Interviewer: The target is the proteic killer suppression protein from Sphingomonadaceae: MDVGVSDKRIKLLLRTKPGDPVKGLQPEVGYSIRIRFGVLRAADSLKDVADAHPEYRVHRWQGSKVRWSIDVTGNTRLLFNYDLKAKEVTDMIYDDPH

The starting binder is this nanobody, with both chains numbered sequentially: EVQLVESGGGLVQAGGSLRLSCAASGSTGSSYGSRWYRQAPGKQRELVASISYSGRTKYVDSVKGRFTISRDNAENTLYLQMNSLKPEDTAVYYCWDFIGGEGVGEYWGQGTQVTVSS

This is the structural model for those sequences.
Amino acid sequence: MDVGVSDKRIKLLLRTKPGDPVKGLQPEVGYSIRIRFGVLRAADSLKDVADAHPEYRVHRWQGSKVRWSIDVTGNTRLLFNYDLKAKEVTDMIYDDPH
Amino acid sequence: EVQLVESGGGLVQAGGSLRLSCAASGSTGSSYGSRWYRQAPGKQRELVASISYSGRTKYVDSVKGRFTISRDNAENTLYLQMNSLKPEDTAVYYCWDFIGGEGVGEYWGQGTQVTVSS
Repeated sequence: MDVGVSDKRIKLLLRTKPGDPVKGLQPEVGYSIRIRFGVLRAADSLKDVADAHPEYRVHRWQGSKVRWSIDVTGNTRLLFNYDLKAKEVTDMIYDDPH
Repeated sequence: EVQLVESGGGLVQAGGSLRLSCAASGSTGSSYGSRWYRQAPGKQRELVASISYSGRTKYVDSVKGRFTISRDNAENTLYLQMNSLKPEDTAVYYCWDFIGGEGVGEYWGQGTQVTVSS
């Protein structure tokens, strides 16, 4: 499905060769984001991702009807909007509360 | 580094069958989703079939019931079984795959020609 990214760090990551450093992201975080981005791109719906990857803990963010979360590492996540009818992800950011 | 190589294309008469293969070589990371695309002369590349990580398949309407996508994860090989071929199926067929591991990313094959004669 289409996946729109608004986070500059993720945009840079996706233009950077795997294994090369990305400013503002630890290497293991960068790898995890690449996998989750690709899984979303390859999937037909967010439900398919949730069913195939229970470890991502796909859930609505803070009770929102449009904002969703998938886990990256520890207490960090990707946040994005998901349109249930269009089956489209937009405004993806990496959220590290520290 | 990861490479995708298509094979099994060729010239076939209308109503015939072909089986395309797409083998991943190099880094042996897992597939997170696979697709077949095709591009006919003078047209844009179009999605033909997809298979998800969990094995769910989807097809463009024009090939439903005639084509079958499958994947052998042990061999890292993607297949497209094409039956009841029509002249309008004539195109270059490309595999696409999202592969994890050290070479994590999206990969395209170089393409294989399928020509269906009347």

Designer: All structures and changes in binding here are computed predictions, unconfirmed by measurement.

Interviewer: The first candidate makes R35D and F98Y in the binder. Arg35 hydrogen-bonds to the backbone of target Arg41, and Phe98 rests on target Ile35 and Gly38. Is this predicted to improve on the start?

Designer: No, it is a large step backward, with no reliable binding position. Aspartate may be unable to replace the hydrogen bond, or tyrosine's hydroxyl may crowd the target helix. The start remains the working design.

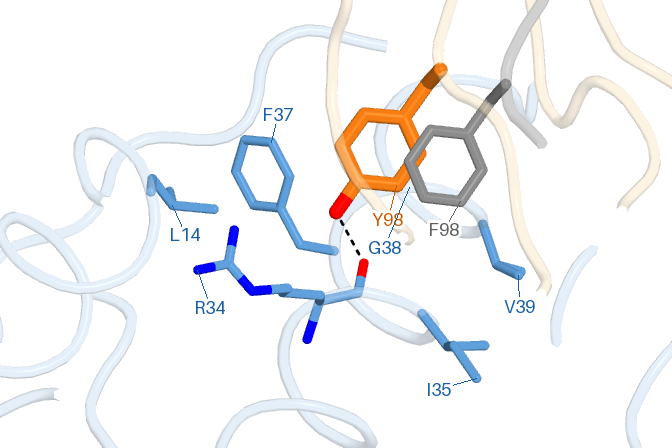
F98Y is shown with the old side chain gray, the new one orange, and target residues including Ile35 and Gly38 blue. Each close-up shows one of several predicted models, with close polar atoms joined by dashes; the text goes by what most predictions agree on, which may be fewer bonds.

Interviewer: R35T replaces the same arginine, and Y53K replaces a CDR2 tyrosine lying against target His53. Does the pair weaken or strengthen the predicted association?

Designer: It weakens it greatly, leaving the binder's modelled placement uncertain. Losing arginine's reach or adding lysine's charge could be responsible.

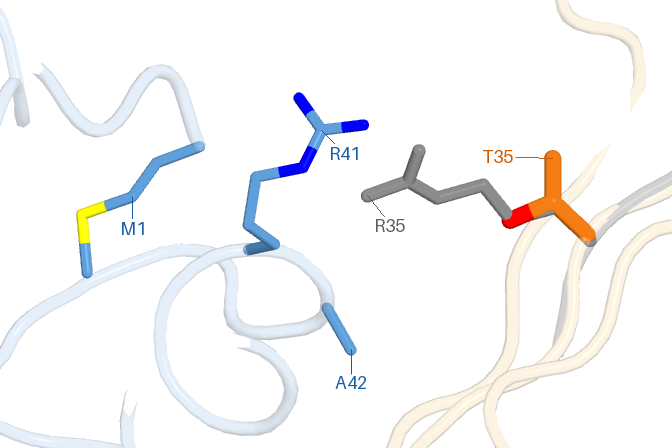
R35T is overlaid on the earlier pose beside target Met1, Arg41 and Ala42.

Interviewer: Binder Gly101 hydrogen-bonds through its backbone to target Tyr31, and binder Glu106 forms a salt bridge with target Arg41. What's the likely effect of G101Y with E106D?

Designer: A large predicted loss in binding, and no dependable complex emerges. CDR3 may need glycine's flexibility, while aspartate keeps the charge but may fall short of the arginine.

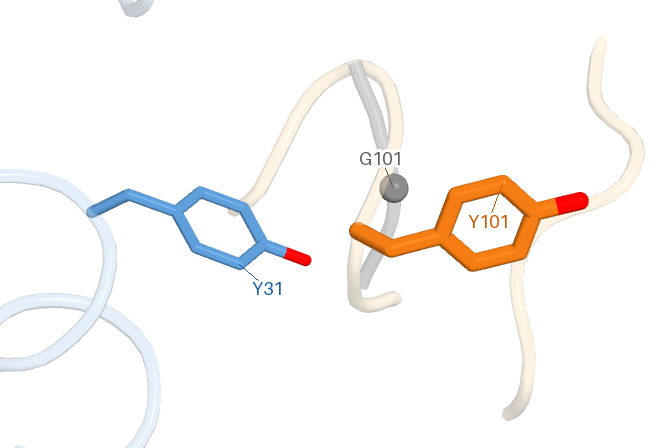
G101Y is overlaid on the earlier pose beside target Tyr31.

Interviewer: R35W changes the arginine bonded to the target backbone, and V104D changes a valine nestled among target Pro18, Tyr31 and Arg34. Is an improvement predicted?

Designer: No, a major setback, without a settled pose. Tryptophan may be too bulky, and burying aspartate against proline and tyrosine is probably costly, even with an arginine nearby.

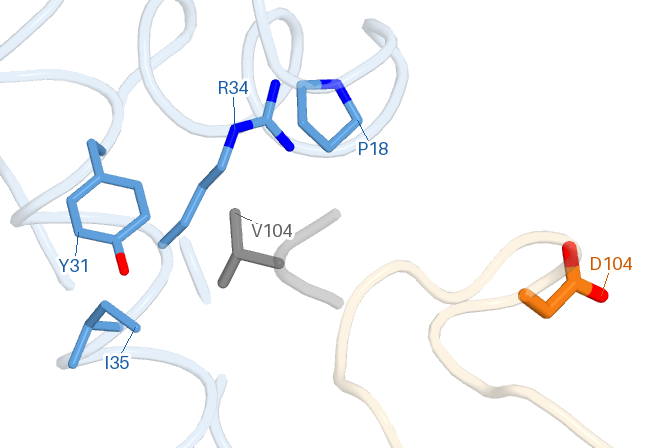
V104D is overlaid on the earlier pose among target Pro18, Tyr31, Arg34 and Ile35.

Interviewer: Binder Tyr53 contacts target His53, and binder Ser54 contacts target Ala52. Do Y53V and S54T weaken or strengthen the association?

Designer: They are predicted to strengthen it greatly, and this becomes the working design. Val53 only grazes target Ala52 and His53, while Thr54 keeps the alanine contact, so the contacts don't explain the gain. Perhaps these beta-branched residues steady CDR2.

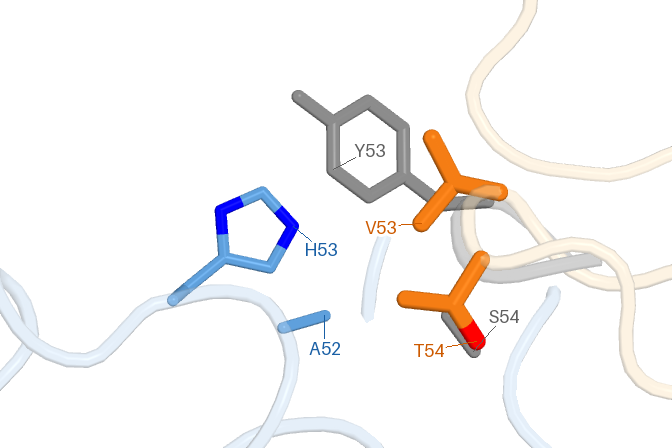
Y53V and S54T appear with target Ala52 and His53.

Interviewer: G101V replaces the glycine bonded to target Tyr31, and E102T replaces a glutamate that brushes target Pro18. What's the likely effect?

Designer: A steep drop in predicted binding, with no trustworthy pose. This candidate and the one with G101Y both fare badly, suggesting that the loop needs glycine there, though each carries a second mutation.

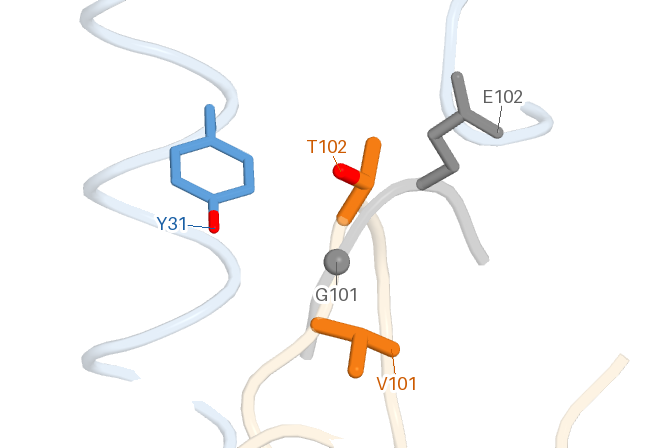
G101V and E102T appear with target Tyr31.

Interviewer: In CDR1, Tyr32 lies against target Ile35, Val39 and His53. Is Y32F alone predicted to improve on the working design?

Designer: No, it is a step backward. Phenylalanine touches the same residues, so the contacts offer no explanation. The hydroxyl may suit a partly exposed site near the histidine.

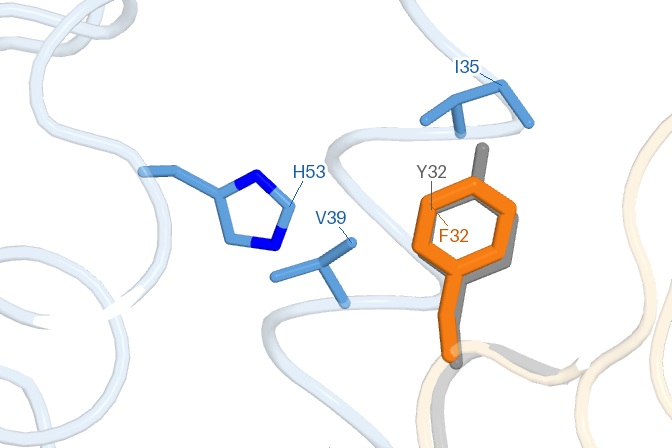
Y32F appears with target Ile35, Val39 and His53.

Interviewer: V53Y restores tyrosine where valine skims target Ala52 and His53, and V104P replaces the valine against target Pro18, Tyr31 and Arg34. Is the association weaker or stronger?

Designer: It is predicted to be much weaker. Pro104 keeps its predecessor's contacts and adds target Ile35, while Tyr53 meets target Ala52 and binder Thr54 loses it. Tyrosine may displace its neighbor, or proline may strain CDR3.

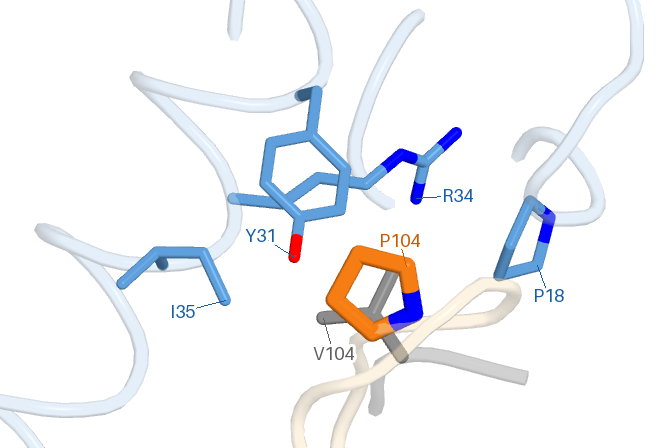
V104P appears with target Pro18, Tyr31, Arg34 and Ile35.

Interviewer: Y32L replaces the ring against target Ile35, Val39 and His53, and F98L replaces the one against target Ile35 and Gly38. What's the likely effect?

Designer: A large loss in computed binding, and the binder finds no convincing position. Leucine is hydrophobic too, but it may cover this helix less well than a flat ring at either site.

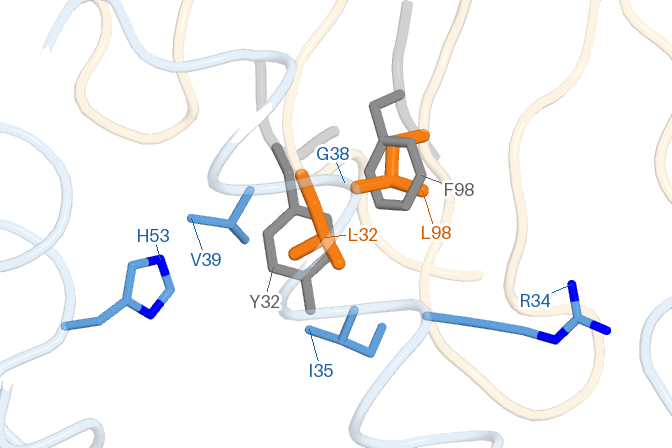
Y32L and F98L appear with target Ile35, Gly38, Val39 and His53.

Interviewer: Binder Gly33 just reaches target Ala42, and binder Lys58 lies against target Asp44. Is G33Y with K58N predicted to be an improvement?

Designer: No, a large step backward. Tyr33 contacts target Val39 and Ala42, and Asn58 hydrogen-bonds to target Asp44. I suspect the ring crowds a tight space, but this pair cannot assign the blame.

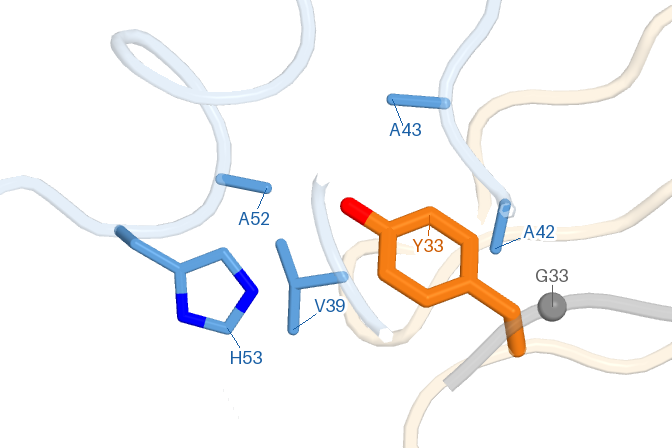
G33Y appears with target Val39, Ala42 and Ala43.

Interviewer: Binder Arg35 bonds to the backbone of target Arg41 and leans on target Ala42, while binder Thr54 touches target Ala52. Do R35D and T54V weaken or strengthen the association?

Designer: They are expected to weaken it sharply, with no clear pose. Aspartate, threonine and tryptophan at binder position 35 all accompany large losses, which points to arginine's long hydrogen-bond donor, although none comes alone.

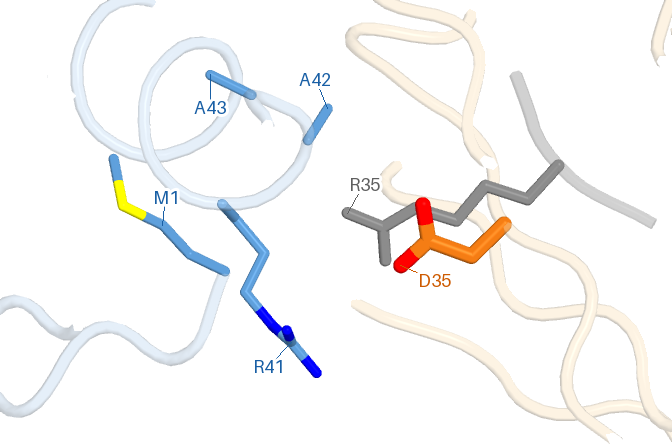
R35D appears with target Met1, Arg41, Ala42 and Ala43.

Interviewer: Ser52 in CDR2 has no consistent contact with the target. What's the likely effect of S52F?

Designer: A predicted gain in binding, so the working design takes it on. Phe52 reaches target Ala42, Ala43 and Asp44, where a helix gives way to a loop. The ring probably fills space over the small alanines that serine leaves empty.

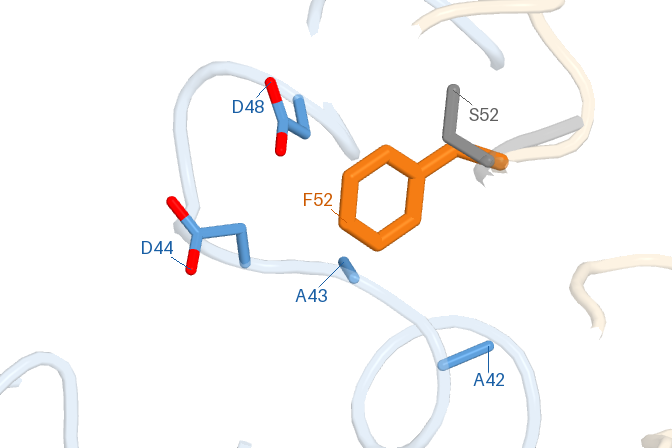
S52F appears with target Ala42, Ala43, Asp44 and Asp48.

Interviewer: Binder Lys58 forms a salt bridge with target Asp44, and binder Glu106 forms one with target Arg41. Is K58N with E106F predicted to improve on the working design?

Designer: Yes, an improvement, and both mutations are kept. Asn58 hydrogen-bonds to target Asp44, and Phe106 settles against target Phe37, Gly38 and Arg41. The added nonpolar contact may outweigh the lost salt bridges, though neither mutation is isolated. K58N's presence here also makes G33Y the likelier cause of the earlier loss.

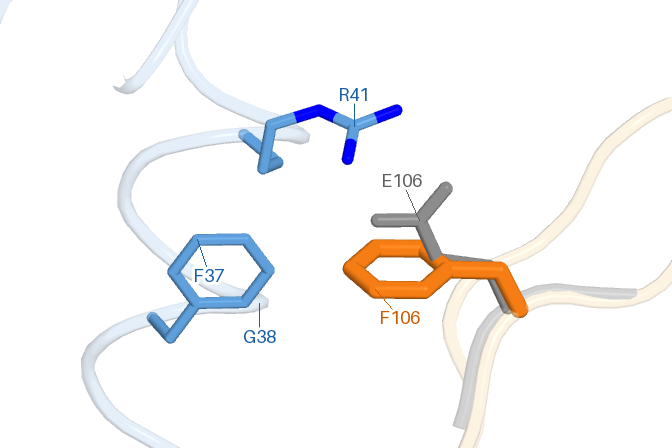
E106F appears with target Phe37, Gly38 and Arg41.

Interviewer: Binder Val53 lightly brushes target Ala52, and binder Phe98 sits on target Ile35 and Gly38. Do V53W and F98W weaken or strengthen the association?

Designer: The modelled association is far weaker, with no reliable arrangement. Tryptophan could be too large at either site. Tyrosine and leucine at binder position 98 also accompany losses, hinting at a close fit for phenylalanine, but always alongside another mutation.

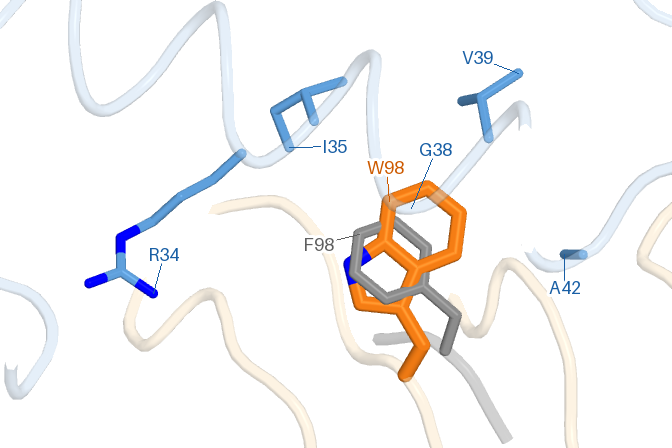
F98W appears with target Arg34, Ile35, Gly38, Val39 and Ala42.

Interviewer: Gly33 in CDR1 makes only glancing contact with target Ala42. What's the likely effect of G33I alone?

Designer: A large loss in predicted binding. Ile33 presses on target Ala42, and binder Phe52 loses target Val39 and Ala42. Binder Arg35 also shifts its hydrogen bond from the backbone of target Arg41 to that of Ala42. A bulky side chain here seems to push its neighbors out of place, which would fit G33Y too.

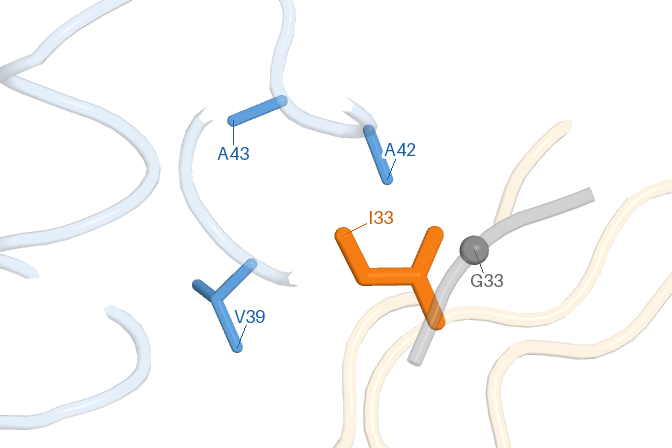
G33I appears with target Val39, Ala42 and Ala43.

Interviewer: Binder Phe52 now touches target Val39, Ala42, Ala43, Asp48 and Ala52. Is F52H predicted to be an improvement?

Designer: No, a large step backward. His52 keeps only target Ala43 and Asp48, although binder Ser50 gains a hydrogen bond to target Asp44. Like serine, histidine is probably too small and polar for this largely hydrophobic patch.

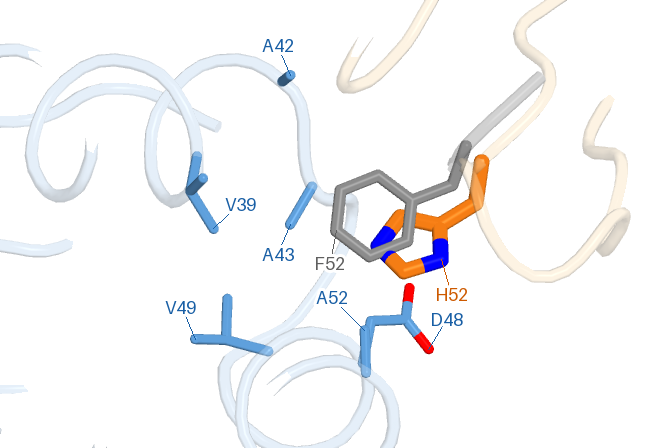
F52H appears with target Val39, Ala42, Ala43, Asp48 and Ala52.

Interviewer: Which design comes out best overall?

Designer: The one carrying S52F, Y53V, S54T, K58N and E106F, which has a confidently modelled interface and is predicted to bind far better than the start: EVQLVESGGGLVQAGGSLRLSCAASGSTGSSYGSRWYRQAPGKQRELVASIFVTGRTNYVDSVKGRFTISRDNAENTLYLQMNSLKPEDTAVYYCWDFIGGEGVGFYWGQGTQVTVSS

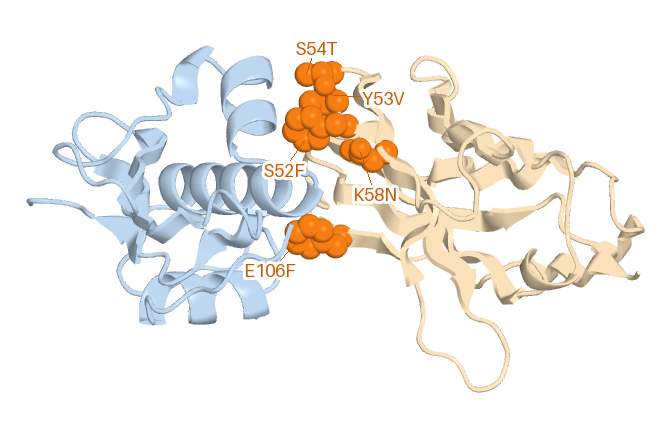
The final complex shows the target pale blue and the binder pale orange, with side chains that differ from the start as orange spheres.

Interviewer: What does this target want from a binder?

Designer: The predictions favor aromatic rings along its helical face. Binder Tyr32, hydroxyl included, covers target Ile35, Val39 and His53, and binder Phe52 covers the patch around target Ala42 and Ala43. Binder Phe98 and Phe106 both meet target Gly38. Binder Thr54, Trp96 and Val104 add further nonpolar contact.

The favored polar links join binder Arg35 to the backbone of target Arg41, binder Arg56 to target Asp48, binder Asn58 to target Asp44, and the backbone of binder Gly101 to target Tyr31.

In the binder, the predictions argue against bulk at position 33 and small polar residues at 52. Less certainly, since the evidence comes from paired mutations, they favor valine over a large ring at 53, and leaving Arg35, Phe98, Gly101 and Val104 as they are.